Recognition of a Saccharopolyspora HAD family hydrolase by a minibinder

The site on this HAD family hydrolase from Saccharopolyspora poses a mixed chemical problem. An exposed strand edge offers backbone hydrogen bonds, aromatic and aliphatic side chains form a greasy patch beside it, and aspartates and arginines line the rim. A partner must cover the nonpolar surface while giving the polar groups something in exchange for the water they lose. Nothing here has been measured: the structures and all effects on binding are a model's predictions.

Target sequence: MPDDEFAALVQEEADGSPPRVFALVEEYGQREDCEIFAWGLEFGKRAAVFDLDGTLFARCASADGAHALFSRIRNVRLAWPSAAAPQPRG

Starting binder, 76 residues: MSASQRRKLDIEKALLESAGIDVESLGFEDIVAKNEDAELSATISIEADPDTGRITYIFELRDGDNTLIRTVTVTQ

Here is the predicted structure of the unmutated complex.
């Protein structure tokens, strides 16, 4: 397979089902201030939640599940960043 | 122990308490005191069974050599 055809195949795999980036954002007061509590990646049937240092914090079934879990102890909201990151090169 | 590590441990203790686990009976403060000069790594895995809604918590505490010091597994 030519290198340019293979590179296109590689890109197609990466674009197919990428994980979605989400944030748990802690609300302070009553809509007075907020701060990132944790970051996450949602795969098809799993989600991973990372501490602000990038260390794995929790594994959940979904971003909604992560939101529900941490809402038991903190006033957090689920947010989905709107900007796409540049594609990584292999 | 760094402030970031303390924050993470406090949050994970709170999650265990919210699941009904008596965190004081697990001796976490003794473990922290015995390991104050070493880096501790705390990780919680939370698995929700989509069919039953049961939640399994798996807590692991490791030292700087990645040796498991404490683990707790609870299913609600």
């Amino acid at each position: 397979m030519p290198d340019d055809e293979f590179a296109a195949l590689v890109q197609e795999e990466a674009d197919g089902s990428p994980p979605r980036v989400f944030a748990l954002v802690e609300e302070y007061g009553q809509r007075e201030d907020c701060e990132i509590f944790a970051w996450g990646l949602e795969f098809g049937k799993r989600a991973a939640v990372f501490d602000l240092d990038g260390t794995l914090f929790a594994r959940c079934a979904s971003a909604d599940g992560a939101h529900a879990l941490f809402s038991r102890i903190r006033n957090v909201r689920l947010a989905w960043p709107s900007a796409a990151a540049p594609q990584p090169r292999g | 122990m760094s402030a970031s590590q303390r924050r993470k441990l406090d949050i994970e203790k709170a999650l265990l308490e919210s699941a009904g686990i008596d965190v004081e009976s697990l001796g976490f403060e003794d473990i922290v005191a015995k390991n104050e000069d070493a880096e501790l790594s705390a990780t919680i895995s939370i698995e929700a069974d989509p069919d039953t809604g049961r939640i399994t918590y798996i807590f692991e505490l490791r030292d700087g050599d990645n040796t498991l010091i404490r683990t707790v597994t609870v299913t609600q």

The binder lays its first helix across target F37, F57, L69, F70 and I73, and pairs its first strand with the target's strand at F57 and R59. Each variant carries one binder mutation and is compared with the template, the best design up to that point.

1. I11->L. Binder I11, in the first helix, rests against target F37, F57 and F70. Predicted binding is about the same, and the template stands. Leucine keeps both F37 and F57 and reaches I73 in place of F70, so an aliphatic group of equal volume seems to cover the patch equally well.

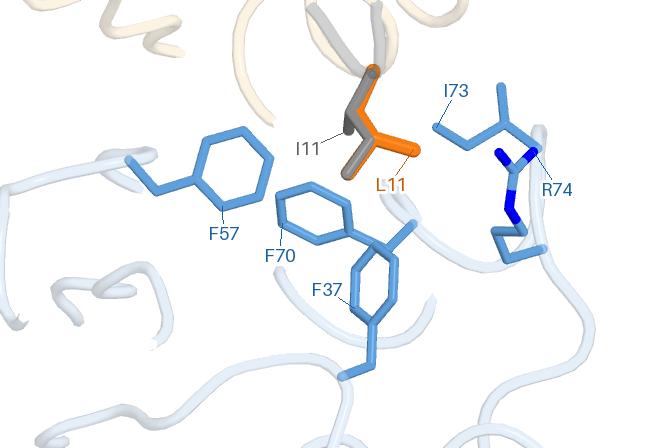
I11->L among target F37, F57, F70, I73 and R74, with the old side chain gray, the new one orange and the target's residues blue. The close-ups each come from a single predicted structure, whose polar contacts are dashed; the description keeps to bonds found in a majority of the models.

2. I58->T. Binder I58 lies in the second strand and has no lasting contact with the target. The mutation is predicted to be tolerated, with no gain, and is not retained. Threonine makes no lasting contact either, which probably explains why the added polarity matters so little.

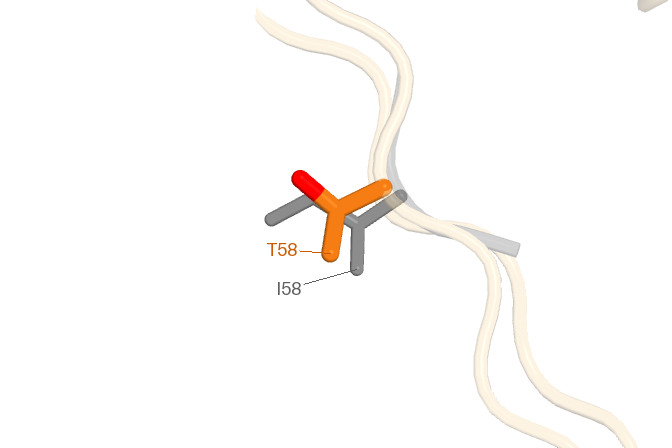
I58->T, with no target residue near enough to be drawn.

3. I46->V. In the binder's first strand, I46 makes a backbone hydrogen bond with target R59 and leans on L69. Computed binding goes up, and this variant becomes the template. Valine makes the same contacts, so they do not explain the gain. It may fit more easily, being one methylene smaller while keeping the beta branching that suits a strand.

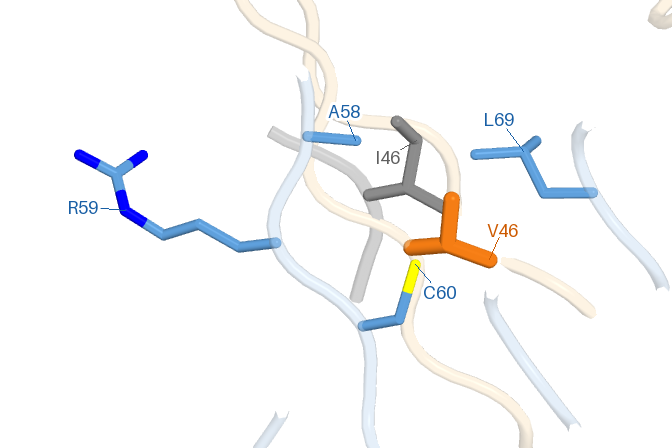
I46->V beside target A58, R59, C60 and L69.

4. Q76->A. The binder's C-terminal residue, in its third strand, only grazes target R72. Predicted binding is weaker, so glutamine stays. Alanine has no steady contact with the target, and the distant hydrogen bond from binder K8 to target T55 also disappears. The amide may be a useful partner for R72, although so faint a contact is thin evidence.

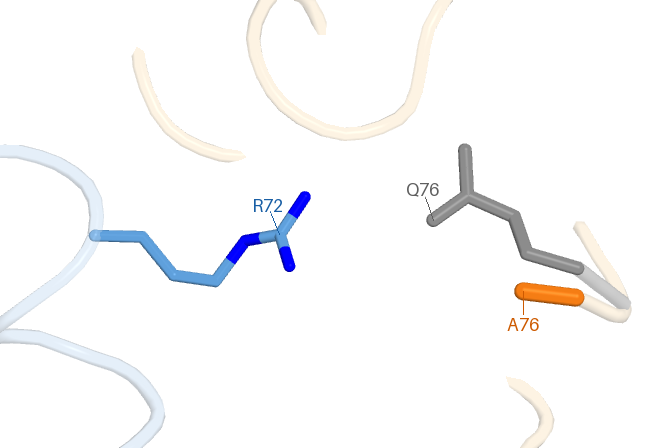
Q76->A near target R72.

5. Q76->R. The same glutamine, at the fringe of target R72, is exchanged for a long cation. This is predicted to impair binding and is set aside. Arginine finds no stable partner, and like charges may repel. Since alanine also falls short, a simpler inference is that neither side chain can accept a hydrogen bond from R72 as glutamine can.

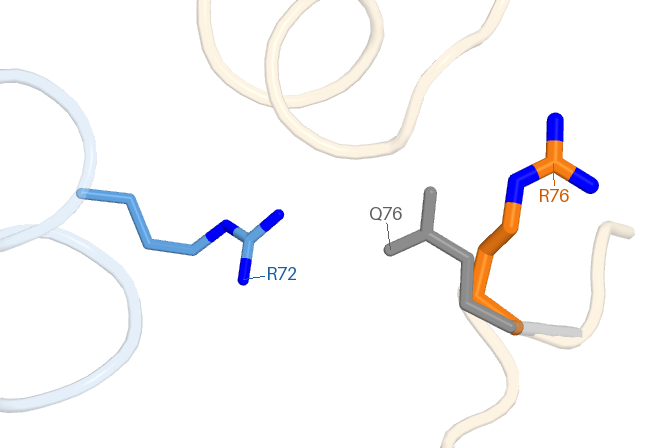
Q76->R near target R72.

6. A14->F. The methyl group of binder A14, in the first helix, sits against target I73. Computed binding goes down sharply, and the template keeps alanine. The ring still touches I73, but the hydrogen bonds from binder R7 to the target F37 backbone and from binder K8 to target T55 are lost. The gap probably has no room for a ring, whose bulk disturbs the seating of the helix.

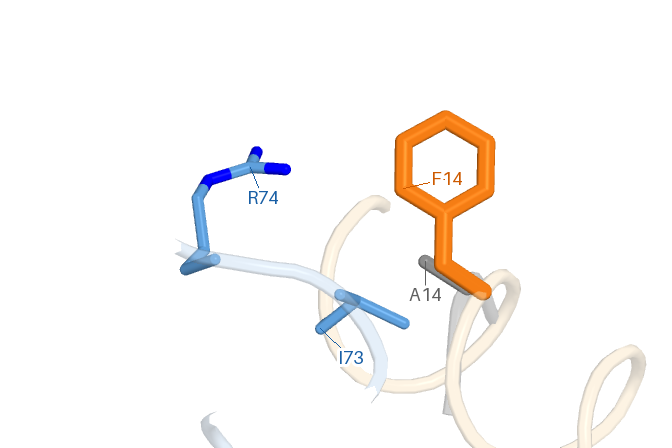
A14->F beside target I73 and R74.

7. I11->F. In the current template, binder I11 is surrounded by target F37, F57, F70 and I73. The mutation is predicted to be severely damaging and is discarded. The model cannot place this variant on the target with confidence, so no new contacts can be described. Given the tolerance for leucine, the likely fault is the size and rigidity of the ring, even among aromatic neighbours.

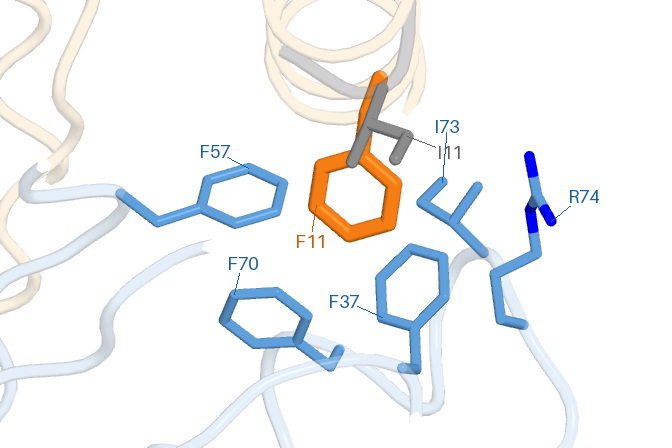
I11->F among target F37, F57, F70, I73 and R74.

8. S45->W. Binder S45, in the first strand, forms a hydrogen bond with target R59. The variant is predicted to weaken binding, and serine remains. The indole lies against R59 without that bond, while binder I44 loses its backbone bond with target F57 and binder K8 its bond to target T55. A bulky ring here appears to disturb the pairing of the strands.

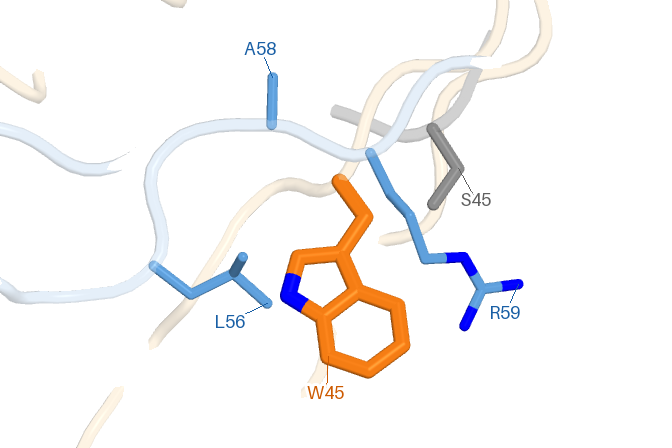
S45->W beside target L56, A58 and R59.

9. K8->F. From the first helix, binder K8 donates hydrogen bonds to target T55 and the L56 backbone and lies along F57. Computed binding hardly moves, and the template is unchanged. Phenylalanine gives up those bonds and settles against target D51 and F57. Elsewhere, binder R7 gains contact with target F37, binder I44 with target F57, and binder E47 forms a salt bridge with target R46, while binder S18 no longer rests on target R72. The gains and losses plausibly cancel.

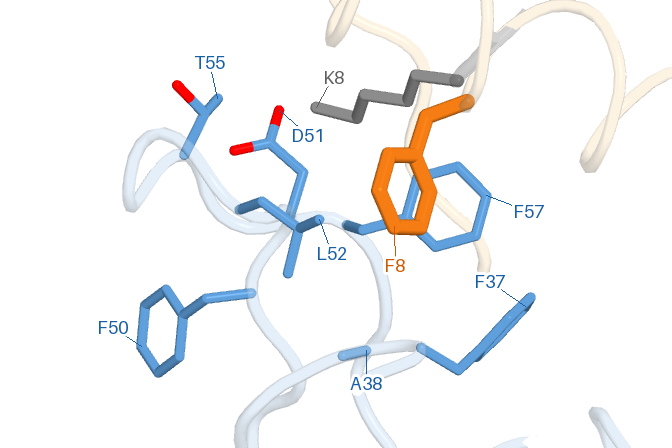
K8->F with target F37, D51, T55, F57 and their neighbours.

10. R7->P. Binder R7, early in the first helix, donates a hydrogen bond to the backbone of target F37. Predicted binding is weaker with proline, which is not adopted. The position loses its hold on the target, and so do neighbouring hydrogen bonds, from binder S4 to target D53 and from binder K8 to target T55 and L56. A new contact between binder T43 and target R59 does not compensate. Proline lacks an amide hydrogen and probably distorts this end of the helix.

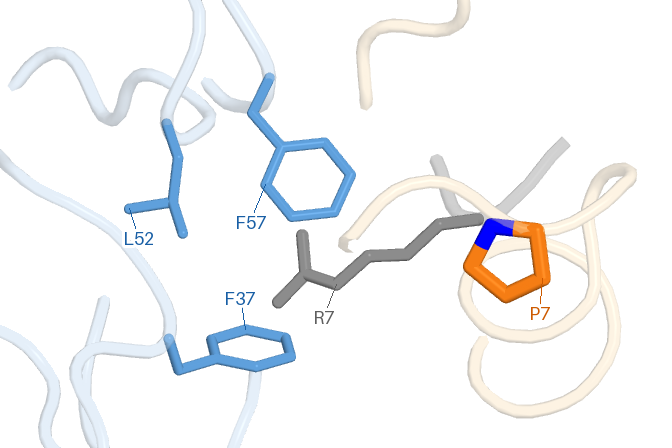
R7->P near target F37, L52 and F57.

11. E12->W. Binder E12, also in the first helix, lies against target F57. The mutation is predicted to be advantageous and joins V46 in the template. Tryptophan itself only brushes F57. Binder R7 now touches target L52 and binder I44 touches target F57, whereas binder K8 and T43 lose their contacts with target L56. The benefit may come from this resettling or from removing a carboxylate near an acidic loop, but the contacts leave the cause open.

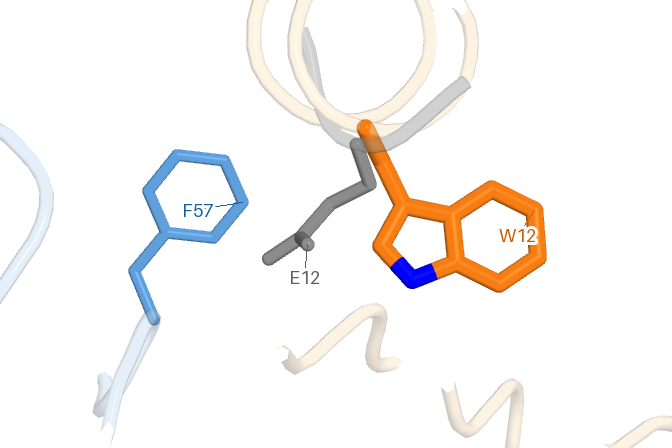
E12->W beside target F57.

12. I11->L. This mutation recurs with W12 next door, where binder I11 contacts target F37, F57 and F70. Again there is no appreciable change in predicted binding, and isoleucine stays. Leucine makes the same exchange of target F70 for I73, supporting the view that size matters more here than the position of the branch.

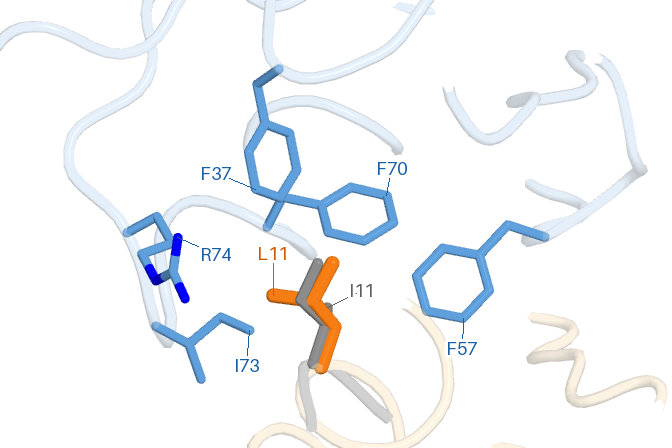
I11->L in the W12 template, among target F37, F57, F70, I73 and R74.

13. S45->E. The hydroxyl of binder S45 is hydrogen bonded to target R59. Glutamate is predicted to be tolerated without advantage, so the template is kept. It lies along R59 and forms a salt bridge with it. Binder K8 regains its bond to the target L56 backbone, but binder T43 and I44 lose their side-chain contacts with target F57. An exposed ion pair may be worth little more than the bond it replaces, though it suits this position better than an indole.

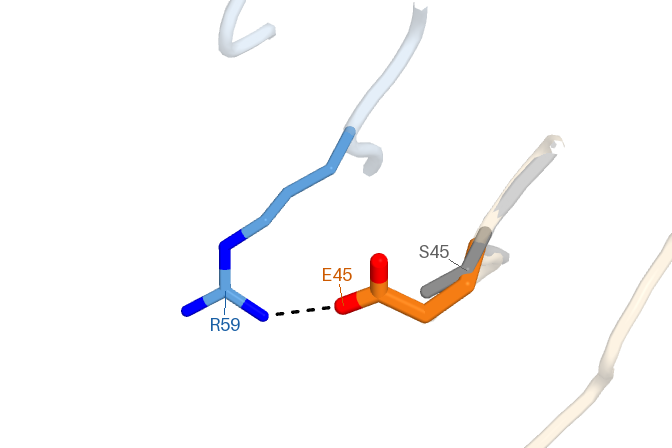
S45->E beside target R59.

14. I44->D. Binder I44 pairs its backbone with target F57 and R59 and sets its side chain against F57 and L69. Predicted binding is far weaker, and the variant is dropped. The binder shifts on the target: aspartate keeps a backbone bond with R59 but moves toward C60 and A61, bonding to the A61 backbone. Binder S45 and V46 lose their hydrogen bonds with target R59, and binder T43 leaves target F57. The likely cause is the cost of burying a charge in a nonpolar seam.

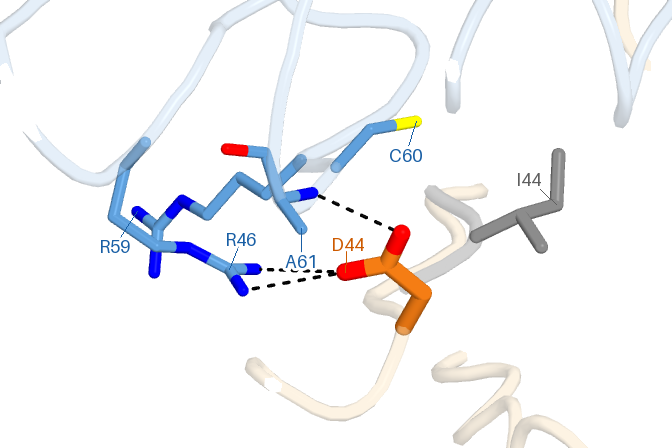
I44->D with target R46, R59, C60 and A61, the old binder being superimposed on the new pose.

15. R7->M. Binder R7 now touches target L52 as well as bonding to the F37 backbone. Computed binding stays roughly level, and arginine is retained. Methionine makes no persistent contact, and the bond from binder K8 to target T55 lapses. The arginine's contacts thus seem dispensable, which suggests that proline's penalty arises mainly in the helix backbone.

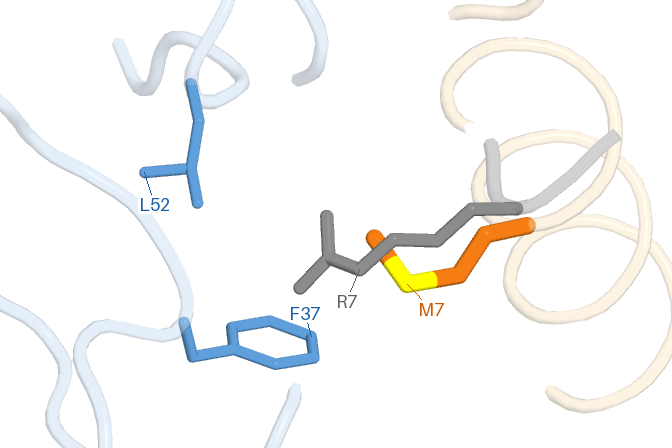
R7->M near target F37 and L52.

16. V46->K. Binder V46 shares a backbone hydrogen bond with target R59 and touches C60 and L69. The mutation is predicted to be neutral and is not carried forward. Lysine preserves the strand pairing and trades the nonpolar contacts for a hydrogen bond to the backbone of target G65. Its flexible chain presumably lets the charge reach a polar partner without moving the strand.

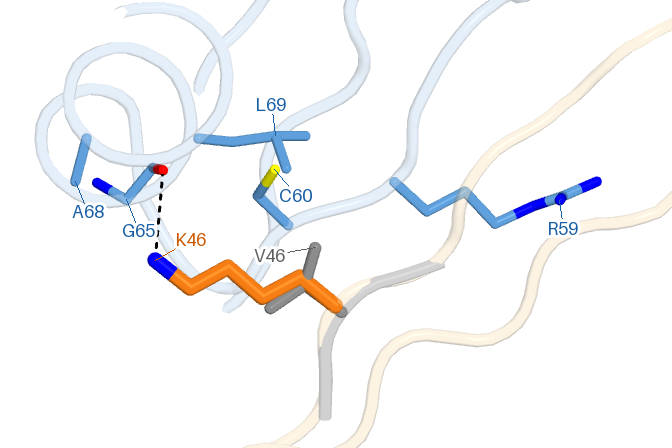
V46->K among target R59, C60, G65, A68 and L69.

17. S18->L. Binder S18, far along the first helix, lies against target R72 and hydrogen bonds to it through both backbone and side chain. Leucine is predicted to impair binding greatly, so serine stays. The new side chain touches R72 but the hydrogen bonds are gone. Binder R7 moves from target L52 onto F37, binder I11 gains target I73, and binder I44 loses side-chain contact with target F57. A small polar residue probably allows a close approach to the guanidinium that leucine obstructs.

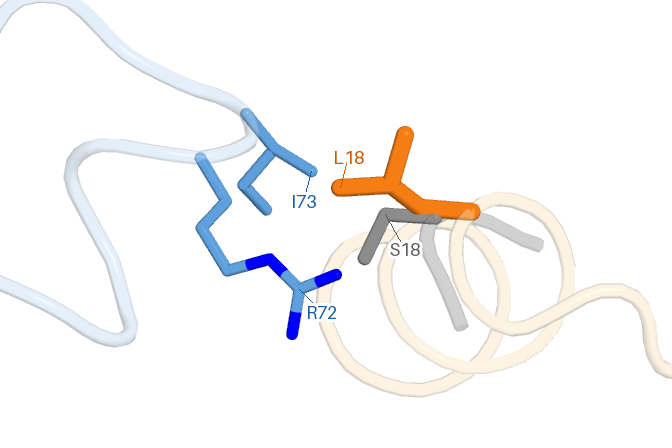
S18->L beside target R72 and I73.

18. K8->R. In this template, binder K8 lies against target D51 and F57, forms a salt bridge with D51 and hydrogen bonds to T55. Arginine is predicted to strengthen binding and enters the template. It rests on target D51, T55 and F57 and forms salt bridges with both D51 and D53, while binder S4 releases target D53 and binder R7 leaves target L52. The broad guanidinium can probably span the aspartates in a way that lysine's ammonium group cannot.

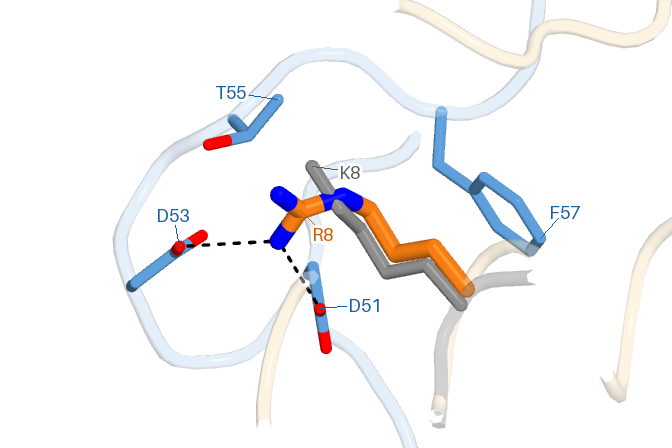
K8->R among target D51, D53, T55 and F57.

The best design overall combines I46->V, E12->W and K8->R. Its predicted binding is much stronger than that of the starting binder, and its interface is modelled with confidence.

Final binder: MSASQRRRLDIWKALLESAGIDVESLGFEDIVAKNEDAELSATISVEADPDTGRITYIFELRDGDNTLIRTVTVTQ

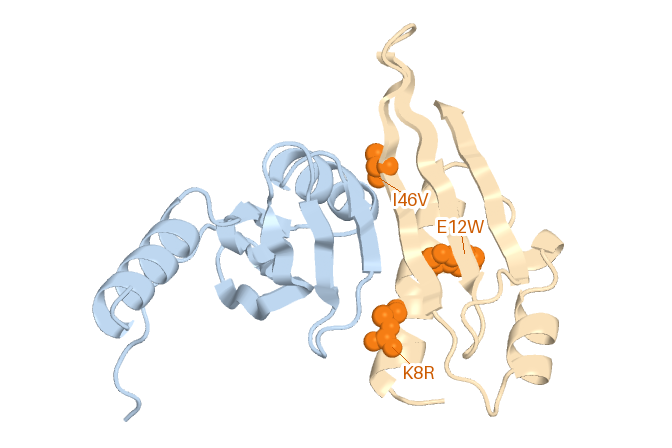
The final complex, with the target pale blue, the binder pale orange and the side chains that differ from the start as orange spheres.

For this target, the predictions favor a closely fitted aliphatic core. Binder position 11 takes isoleucine or leucine against target F37 and F57, and position 14 does better with alanine than with a ring against target I73. Binder L15 also covers the patch, though it is untested. In the paired strand, binder I44 seals the seam at target F57 and L69, and it and V46 supply backbone hydrogen bonds. Valine or lysine serves at binder position 46, and serine or glutamate at 45, facing target R59.

At the rim, the predictions favor arginine at binder position 8 for target D51 and D53, and serine at 18 and glutamine at 76 for target R72. Tryptophan is preferred to glutamate at binder position 12, for uncertain reasons. The binder changes to avoid are large rings at 11, 14 and 45, a carboxylate at 44, proline at 7, nonpolar bulk at 18, and alanine or arginine at 76.